The target is UPF0235 protein UW94_C0013G0018, from the Parcubacteria group.

Target sequence: MKIIVHVKPRSSQAKVEQISDEEYKVWVRAVPEKGRANEEMQQLLADYFQIKRSAVRLVIGKTAREKLVEIIGK

Starting nanobody, numbered sequentially rather than by an antibody scheme: EVQLVESGGGLVQPGRSLTLSCAASGFTYNIYFAGWYRQAPGKQRELVAAIDDESTYYADSVKGRFTISRDNAKNSIYLQMNSLRPEDTALYYCAALPEGAPSLYWGQGTQVTVSS

The predicted pose of the binder on its target:
Amino acid sequence: MKIIVHVKPRSSQAKVEQISDEEYKVWVRAVPEKGRANEEMQQLLADYFQIKRSAVRLVIGKTAREKLVEIIGK
Amino acid sequence: EVQLVESGGGLVQPGRSLTLSCAASGFTYNIYFAGWYRQAPGKQRELVAAIDDESTYYADSVKGRFTISRDNAKNSIYLQMNSLRPEDTALYYCAALPEGAPSLYWGQGTQVTVSS
């Protein structure tokens, strides 16, 4: 399953919200530097979908606010 | 108003090519994320190809046959489809995210039918 993720860094909350079949918002507490926001995003999505973090793969948008993410096994 | 309009679909024989176009209007800045999705009858809509400022993505079923591109001067996104197969038959949608937009914009779709 491939989804578009809008990442909101430096948030007071860590949460996941589905906006559509193809789109999710993810608020992370982490700053956007050194891949920390990406790592927290992957963990939050893993928790949300009840899968291993390794099953959440960043496909494109490594440095962008909007990312294409693969959810393996869903 | 923001609009995405697809064109270029049609009926073609297996092994032939088509180019899909998606014209975007109603905004003044670049599209920094765009994608092509398709939906065959009785199936869920799937992402076929995507492009951002740095990278492209292709579904495994179309790698080596399809190429996504964009022309920011024309606010247009393209999908070159080569070596078409019957399983590529679907309604093809353009999706785009212009700078500042809260979510994806979607076109109405263009039908591609690959049949003898």
């Amino acid at each position: 399953m491939k989804i578009i993720v809008h990442v909101k860094p430096r948030s007071s909350q860590a949460k996941v919200e589905q906006i559509s079949d193809e789109e999710y918002k993810v608020w992370v507490r982490a700053v956007p530097e050194k891949g920390r926001a990406n790592e927290e995003m992957q963990q939050l999505l893993a928790d949300y979908f009840q899968i291993k973090r390794s099953a959440v793969r960043l496909v494109i948008g490594k440095t962008a606010r909007e990312k294409l993410v693969e959810i393996i096994g869903k | 108003e923001v609009q995405l309009v697809e064109s270029g679909g049609g009926l073609v024989q297996p092994g032939r090519s088509l180019t899909l176009s998606c014209a975007a209007s109603g905004f003044t800045y670049n599209i920094y994320f765009a994608g092509w999705y398709r939906q065959a009858p009785g199936k869920q809509r799937e992402l076929v190809a995507a492009i951002d400022d740095e990278s492209t993505y292709y579904a495994d079923s179309v790698k080596g046959r399809f190429t996504i591109s964009r022309d920011n001067a024309k606010n247009s996104i393209y999908l070159q489809m080569n070596s078409l197969r019957p399983e590529d038959t679907a309604l093809y949608y353009c999706a785009a995210l212009p700078e500042g937009a809260p979510s994806l914009y979607w076109g109405q779709g263009t039908q591609v039918t690959v049949s003898s």

Every structure and binding effect here is a computed prediction, not a measurement.

The first candidate, Phe33Ile/Pro102Phe, is predicted to impair binding severely. In the starting nanobody, Phe33 of CDR1 rests against the target's Ile4 and Ile60, while Pro102 of CDR3 only grazes target His6. The mutant cannot be placed reliably on the target, so there are no new contacts to read. Losing an aromatic ring from a hydrophobic patch is a plausible cause, but either mutation could be responsible.

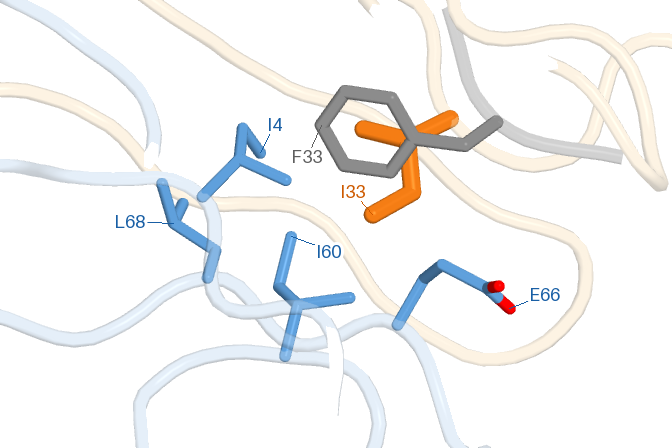
Phe33Ile beside target Ile4, Ile60, Glu66 and Leu68, with the old side chain in gray, the new one in orange and target residues in blue. Each close-up shows one of several predicted models, with close polar atoms joined by dashes; the text follows the consensus of the predictions, so the two can differ.

With Phe33Val/Tyr57Trp, again made on the starting design, predicted affinity falls steeply. Tyr57 in CDR2 hydrogen-bonds to the target's Lys2 and lies against Lys2, Val59 and Leu68. Tryptophan is bulkier and lacks the hydroxyl, while valine at 33 has much less reach than phenylalanine. No dependable binding mode emerges to show which matters more.

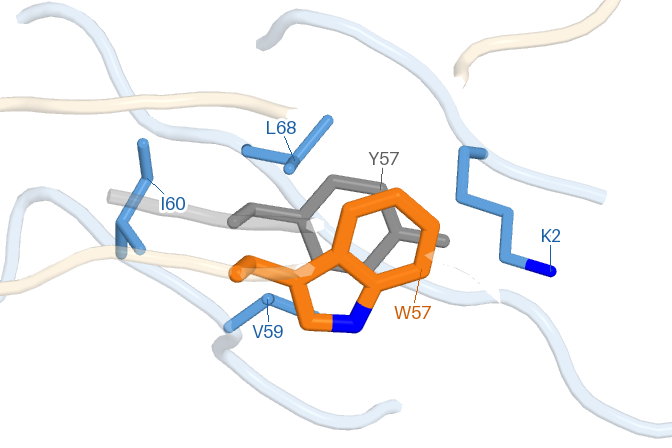
Tyr57Trp with target Lys2, Val59, Ile60 and Leu68.

Leu97Lys/Leu104Gly is predicted to destabilize the complex greatly. Both leucines are in CDR3: Leu97 touches the target's His6 and Glu66, and Leu104 leans on target Glu23 while hydrogen-bonding to it through its own backbone. Lysine might seem a natural partner for Glu66, but the mutant has no convincing placement. The nonpolar bulk of one or both leucines may be needed.

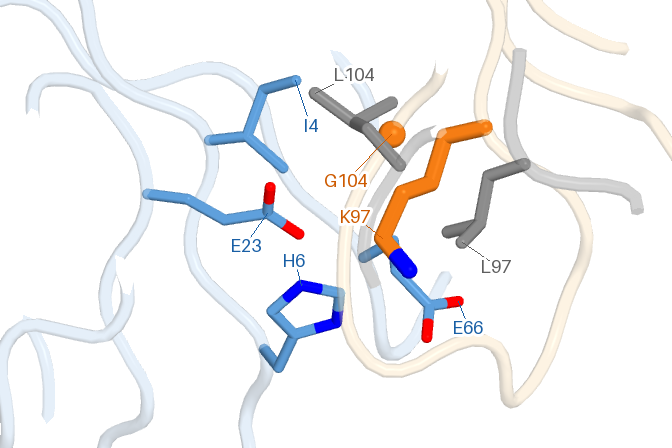
Leu97Lys and Leu104Gly near target Ile4, His6, Glu23 and Glu66.

Computed binding goes down sharply for Leu97Asn/Pro102Ser/Leu104Asn, so the starting design remains the incumbent. Asparagine is close to leucine in size but polar, which suggests that the CDR3 contacts with target His6, Glu23 and Glu66 need hydrophobic character. That is tentative, since the modelled complex is uncertain and removing a proline could also loosen the loop.

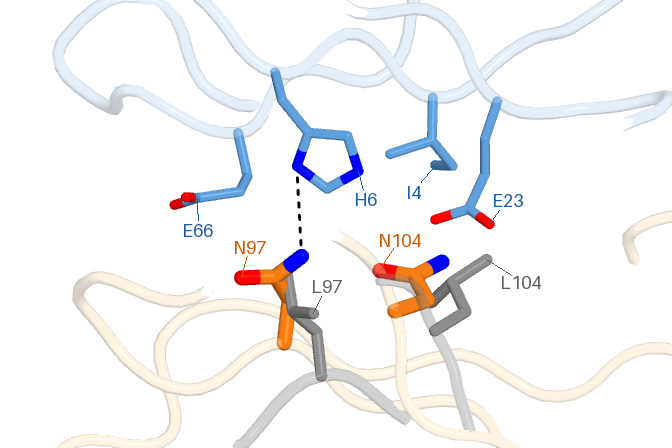
Leu97Asn and Leu104Asn near target Ile4, His6, Glu23 and Glu66.

Asp52Ile/Ser55Glu, both in CDR2, is predicted to improve binding and becomes the incumbent. Beforehand, both residues touch the target's Ile60, and Asp52 hydrogen-bonds to the backbone of target Gly61. Now Ile52 spreads across target Ile60, Glu66, Lys67 and Leu68, while the longer Glu55 stays on Ile60 and takes over the bond to Gly61. Wider packing with that bond preserved seems to outweigh two losses: binder Phe33 leaves Ile60, and binder Glu54 gives up a hydrogen bond to target Thr63.

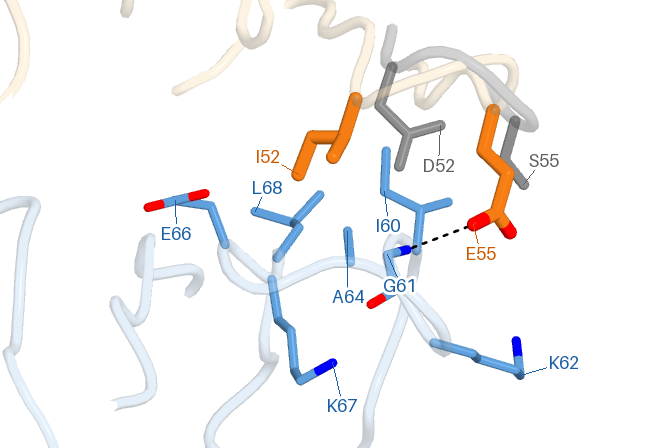
Asp52Ile and Ser55Glu among target residues including Ile60, Gly61, Glu66, Lys67 and Leu68.

Adding Tyr29Phe/Tyr57Asp/Leu97Ile makes predicted affinity rise, and all three mutations are carried forward. Asp57 replaces the tyrosine's hydrogen bond to target Lys2 with a salt bridge and still touches target Val59, Ile60 and Leu68. Ile97 keeps target Glu66 but not His6, and position 29 in CDR1 has no consistent contact either way. Elsewhere, binder Leu104 picks up target Ile4, and binder Ile52 trades Leu68 for Gly61. The new charge pair is an attractive explanation, though it is not tested alone.

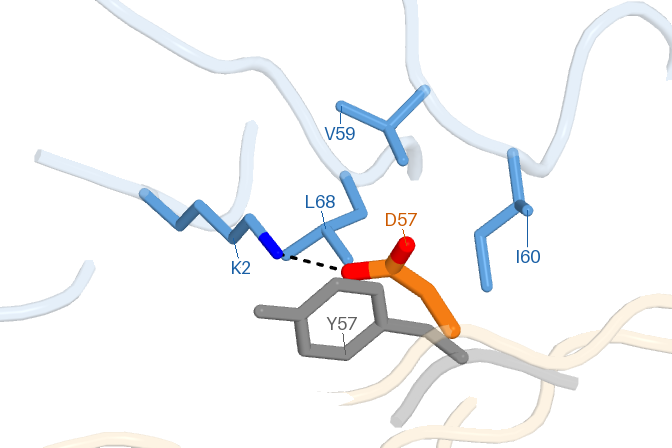
Tyr57Asp with target Lys2, Val59, Ile60 and Leu68.

Ala50Asp/Tyr58His/Ser103Gln is predicted to be very harmful. In the incumbent's CDR2, Ala50 sits at the edge of target Ile60 and Leu68, and the Tyr58 backbone hydrogen-bonds to target Lys2. Ser103 in CDR3 only brushes target His6 and Glu23. Putting a carboxylate beside two hydrophobic side chains could be costly, but without a trustworthy structure for the mutant this remains a guess.

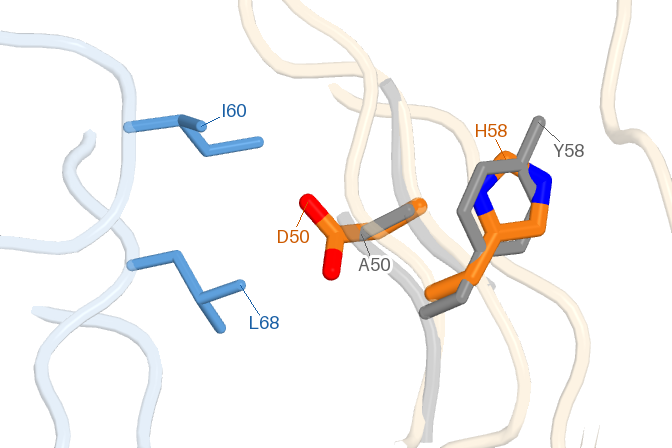
Ala50Asp and Tyr58His, with the variant laid onto the earlier design's pose, near target Ile60 and Leu68.

Glu55Ser/Ile97Leu restores two starting residues, and computed binding goes down. Ser55 still touches the target's Ile60 but makes no hydrogen bond to Gly61, while Leu97 regains target His6 alongside Glu66. The missing backbone bond is the likelier cause, and the incumbent keeps Glu55 and Ile97.

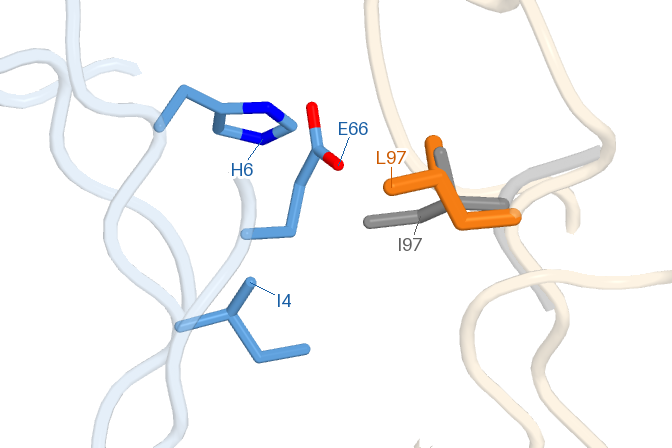
Ile97Leu with target Ile4, His6 and Glu66.

Tyr32Lys/Tyr58Trp is predicted to be harmless, with no gain to displace the incumbent. In CDR1, Lys32 forms a salt bridge with the target's Glu66, where tyrosine simply lay against it. Charge pairs must pay for shedding water, which may be why this one brings no evident benefit. Trp58 retains the hydrogen bond to target Lys2, which comes from the binder's backbone.

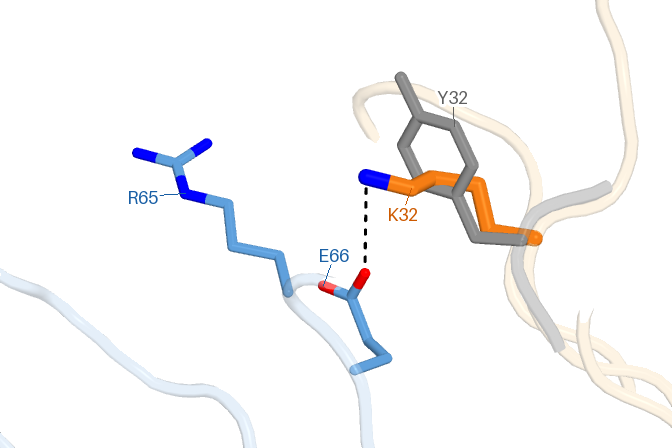
Tyr32Lys beside target Arg65 and Glu66.

Tyr32Ser/Pro102Gln is predicted to stabilize the complex, and this candidate takes over as incumbent. The small Ser32 hydrogen-bonds to target Glu66 in place of the tyrosine's packing. Gln102, like the proline, only skims target His6 and Glu23, and it adds faint contact with target Ile19 and Lys25. The serine's bond is the clearest change, but altered flexibility in CDR3 could contribute too.

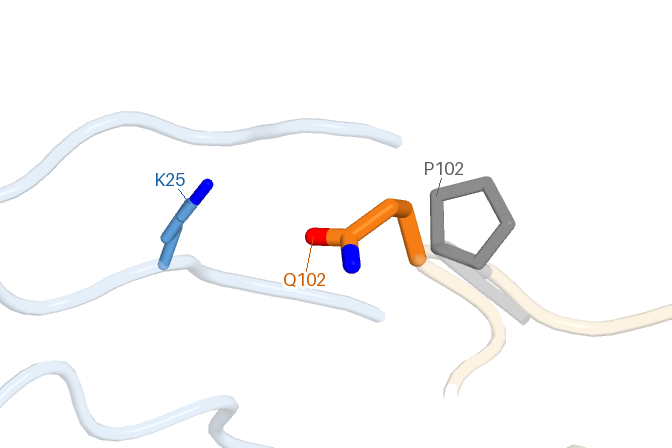
Pro102Gln near target Lys25.

For Ile52Asp/Ile97Pro/Pro98Ala, predicted affinity falls a long way. Asp52 hydrogen-bonds to the backbone of target Gly61 but surrenders the isoleucine's packing against Ile60, Gly61 and Lys67. Ile97 reaches both target His6 and Glu66 in the current incumbent, whereas proline reaches only Glu66. Position 98 makes no lasting contact in either form. The binder's framework also loses contacts, Tyr37 with target Glu22 and Leu47 with target Lys2, suggesting a disturbance across the interface.

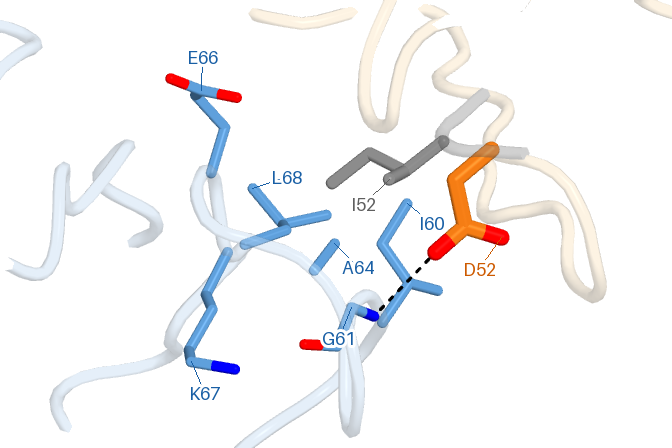
Ile52Asp among target residues including Ile60, Gly61 and Lys67.

Ser32Arg/Leu104Val leaves computed binding about level and is not kept. Arg32 forms a salt bridge with target Glu66 but also presses against target Arg65, so attraction and repulsion may offset each other. Val104 preserves the packing and backbone hydrogen bond with target Glu23 but no longer reaches target Ile4, and binder Ile97 loses target His6. A smaller aliphatic residue at 104 appears tolerable, at least in this pairing.

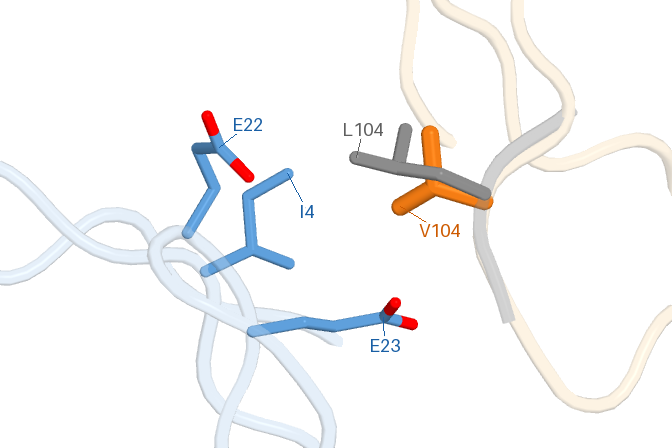
Leu104Val with target Ile4, Glu22 and Glu23.

With Tyr58Ala/Ala101Leu, predicted affinity hardly moves, and the incumbent stands. Ala58 has only a glancing contact with target Lys2, without the tyrosine's backbone hydrogen bond. In CDR3, Ala101 just brushes target Glu66, and leucine finds no steady partner. Neither position seems to bear much load.

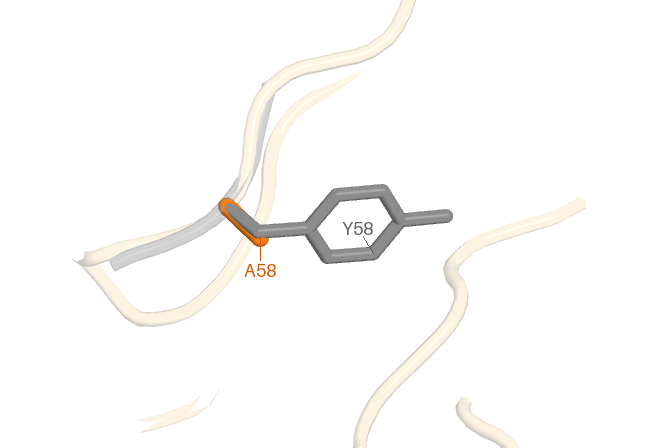
Tyr58Ala, with no target residue close enough to be drawn.

Ile52Asp/Gln102Asp is predicted to impair binding. Asp102 looks promising, replacing faint contacts with a salt bridge to target Lys8 and a backbone hydrogen bond to target His6. Asp52, however, keeps only target Ile60 and loses Gly61 and Lys67. The reasonable inference is that the new polar contacts do not repay the packing lost at 52.

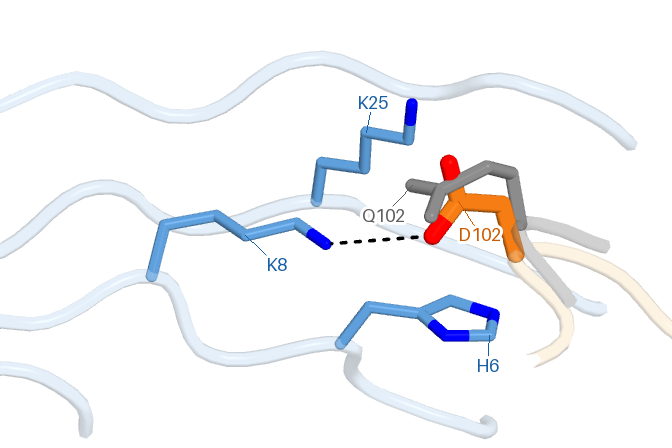
Gln102Asp with target His6, Lys8 and Lys25.

A large drop in computed binding follows Ala50Trp/Ile97His. Trp50 reaches the target's Ile4, and His97 touches target His6 and Glu66 as isoleucine does. Around them, binder Phe33 moves off Ile4 onto target Ala64 and Glu66, binder Ser32 loses its bond to Glu66, and binder Leu47 leaves target Lys2. The bulky tryptophan probably displaces its neighbors, although the more polar histidine may share the blame.

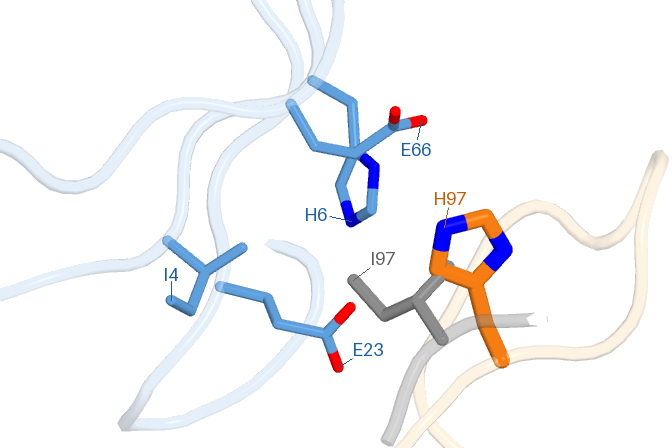
Ile97His with target Ile4, His6, Glu23 and Glu66.

Ile51Leu/Ile52Leu, in CDR2, is predicted to be harmful. Position 51 loses its marginal contact with the target's Ile60. Leu52 holds target Ile60 and Lys67 but exchanges Gly61 for Glu66, and binder Leu47 again parts from target Lys2. These small shifts do not clearly explain the result, though isoleucine's branched shape may fit better at one or both positions.

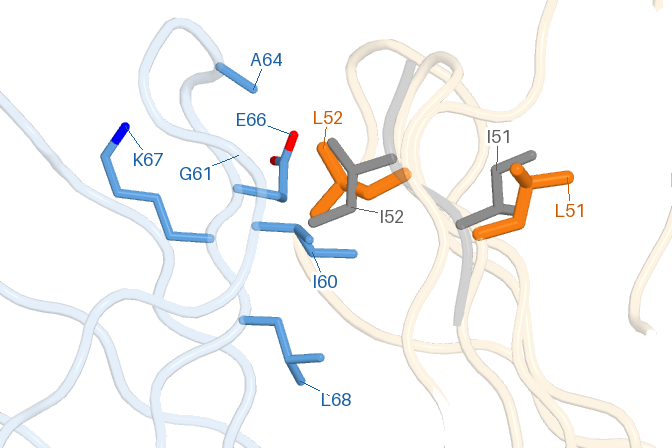
Ile51Leu and Ile52Leu near target residues including Ile60, Gly61, Glu66 and Lys67.

Ile52Leu/Glu55Asp/Ala59Thr is predicted to destabilize the complex. Leu52 keeps target Ile60 and Gly61 but swaps Lys67 for Ala64 and Glu66. Asp55, one carbon shorter than glutamate, stays on Ile60 without bonding to the Gly61 backbone. Position 59 in CDR2 grazes target Lys2 either way, and binder Ile97 loses target His6. As with serine, too little reach at 55 is a plausible contributor.

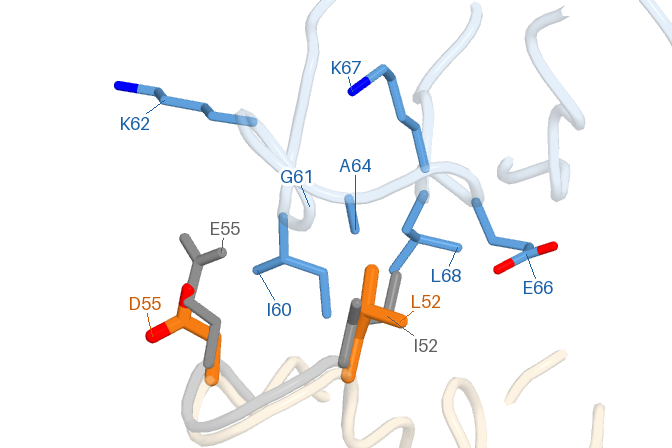
Ile52Leu and Glu55Asp near target residues including Ile60, Gly61, Ala64, Glu66 and Lys67.

The best design overall is therefore the incumbent carrying Tyr29Phe/Tyr32Ser/Asp52Ile/Ser55Glu/Tyr57Asp/Leu97Ile/Pro102Gln. Its predicted binding is far better than that of the starting nanobody, and its interface is modelled with confidence.

Final sequence: EVQLVESGGGLVQPGRSLTLSCAASGFTFNISFAGWYRQAPGKQRELVAAIIDEETDYADSVKGRFTISRDNAKNSIYLQMNSLRPEDTALYYCAAIPEGAQSLYWGQGTQVTVSS

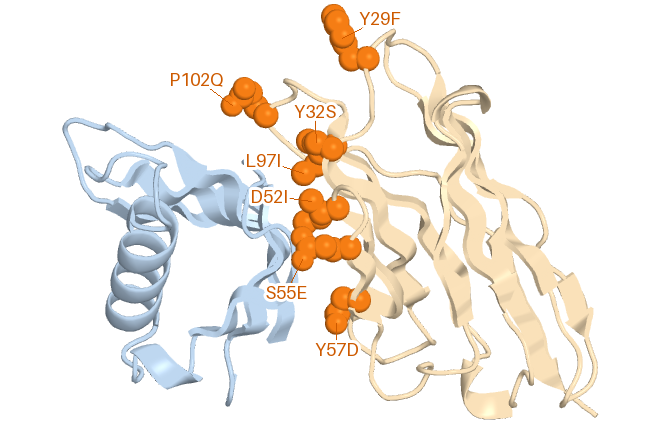
The whole final complex, with the target in pale blue, the binder in pale orange and side chains that differ from the start as orange spheres.

Against this target, the predictions favor a binder that covers the hydrophobic strand residues Ile4, Val59, Ile60 and Leu68 and sets polar partners around them. In the binder's CDR2, that means isoleucine at 52 against target Ile60, Gly61 and Lys67, a glutamate at 55 long enough to reach the Gly61 backbone, and aspartate at 57 paired with target Lys2. In CDR1, the favored combination is serine at 32 bonding to target Glu66 and phenylalanine at 33 over target Ile4. CDR3 does best with aliphatic residues at 97, against target His6 and Glu66, and at 104, against target Ile4 and Glu23. The framework takes part too: binder Tyr37, Arg45 and Trp106 surround target Glu22, with the arginine forming a salt bridge, while binder Leu47 covers target Lys2 and Leu68.

The predictions disfavor candidates with a charged or bulky residue at binder position 50, aspartate or leucine at 52, a shorter side chain at 55, no aromatic ring at 33, or polar residues, proline or glycine in place of the aliphatic pair in CDR3. Extra salt bridges from 32 or 102 bring no net predicted gain in the combinations tried. Because every candidate changes several residues at once, these preferences are best supported as a set and are less certain for any single position.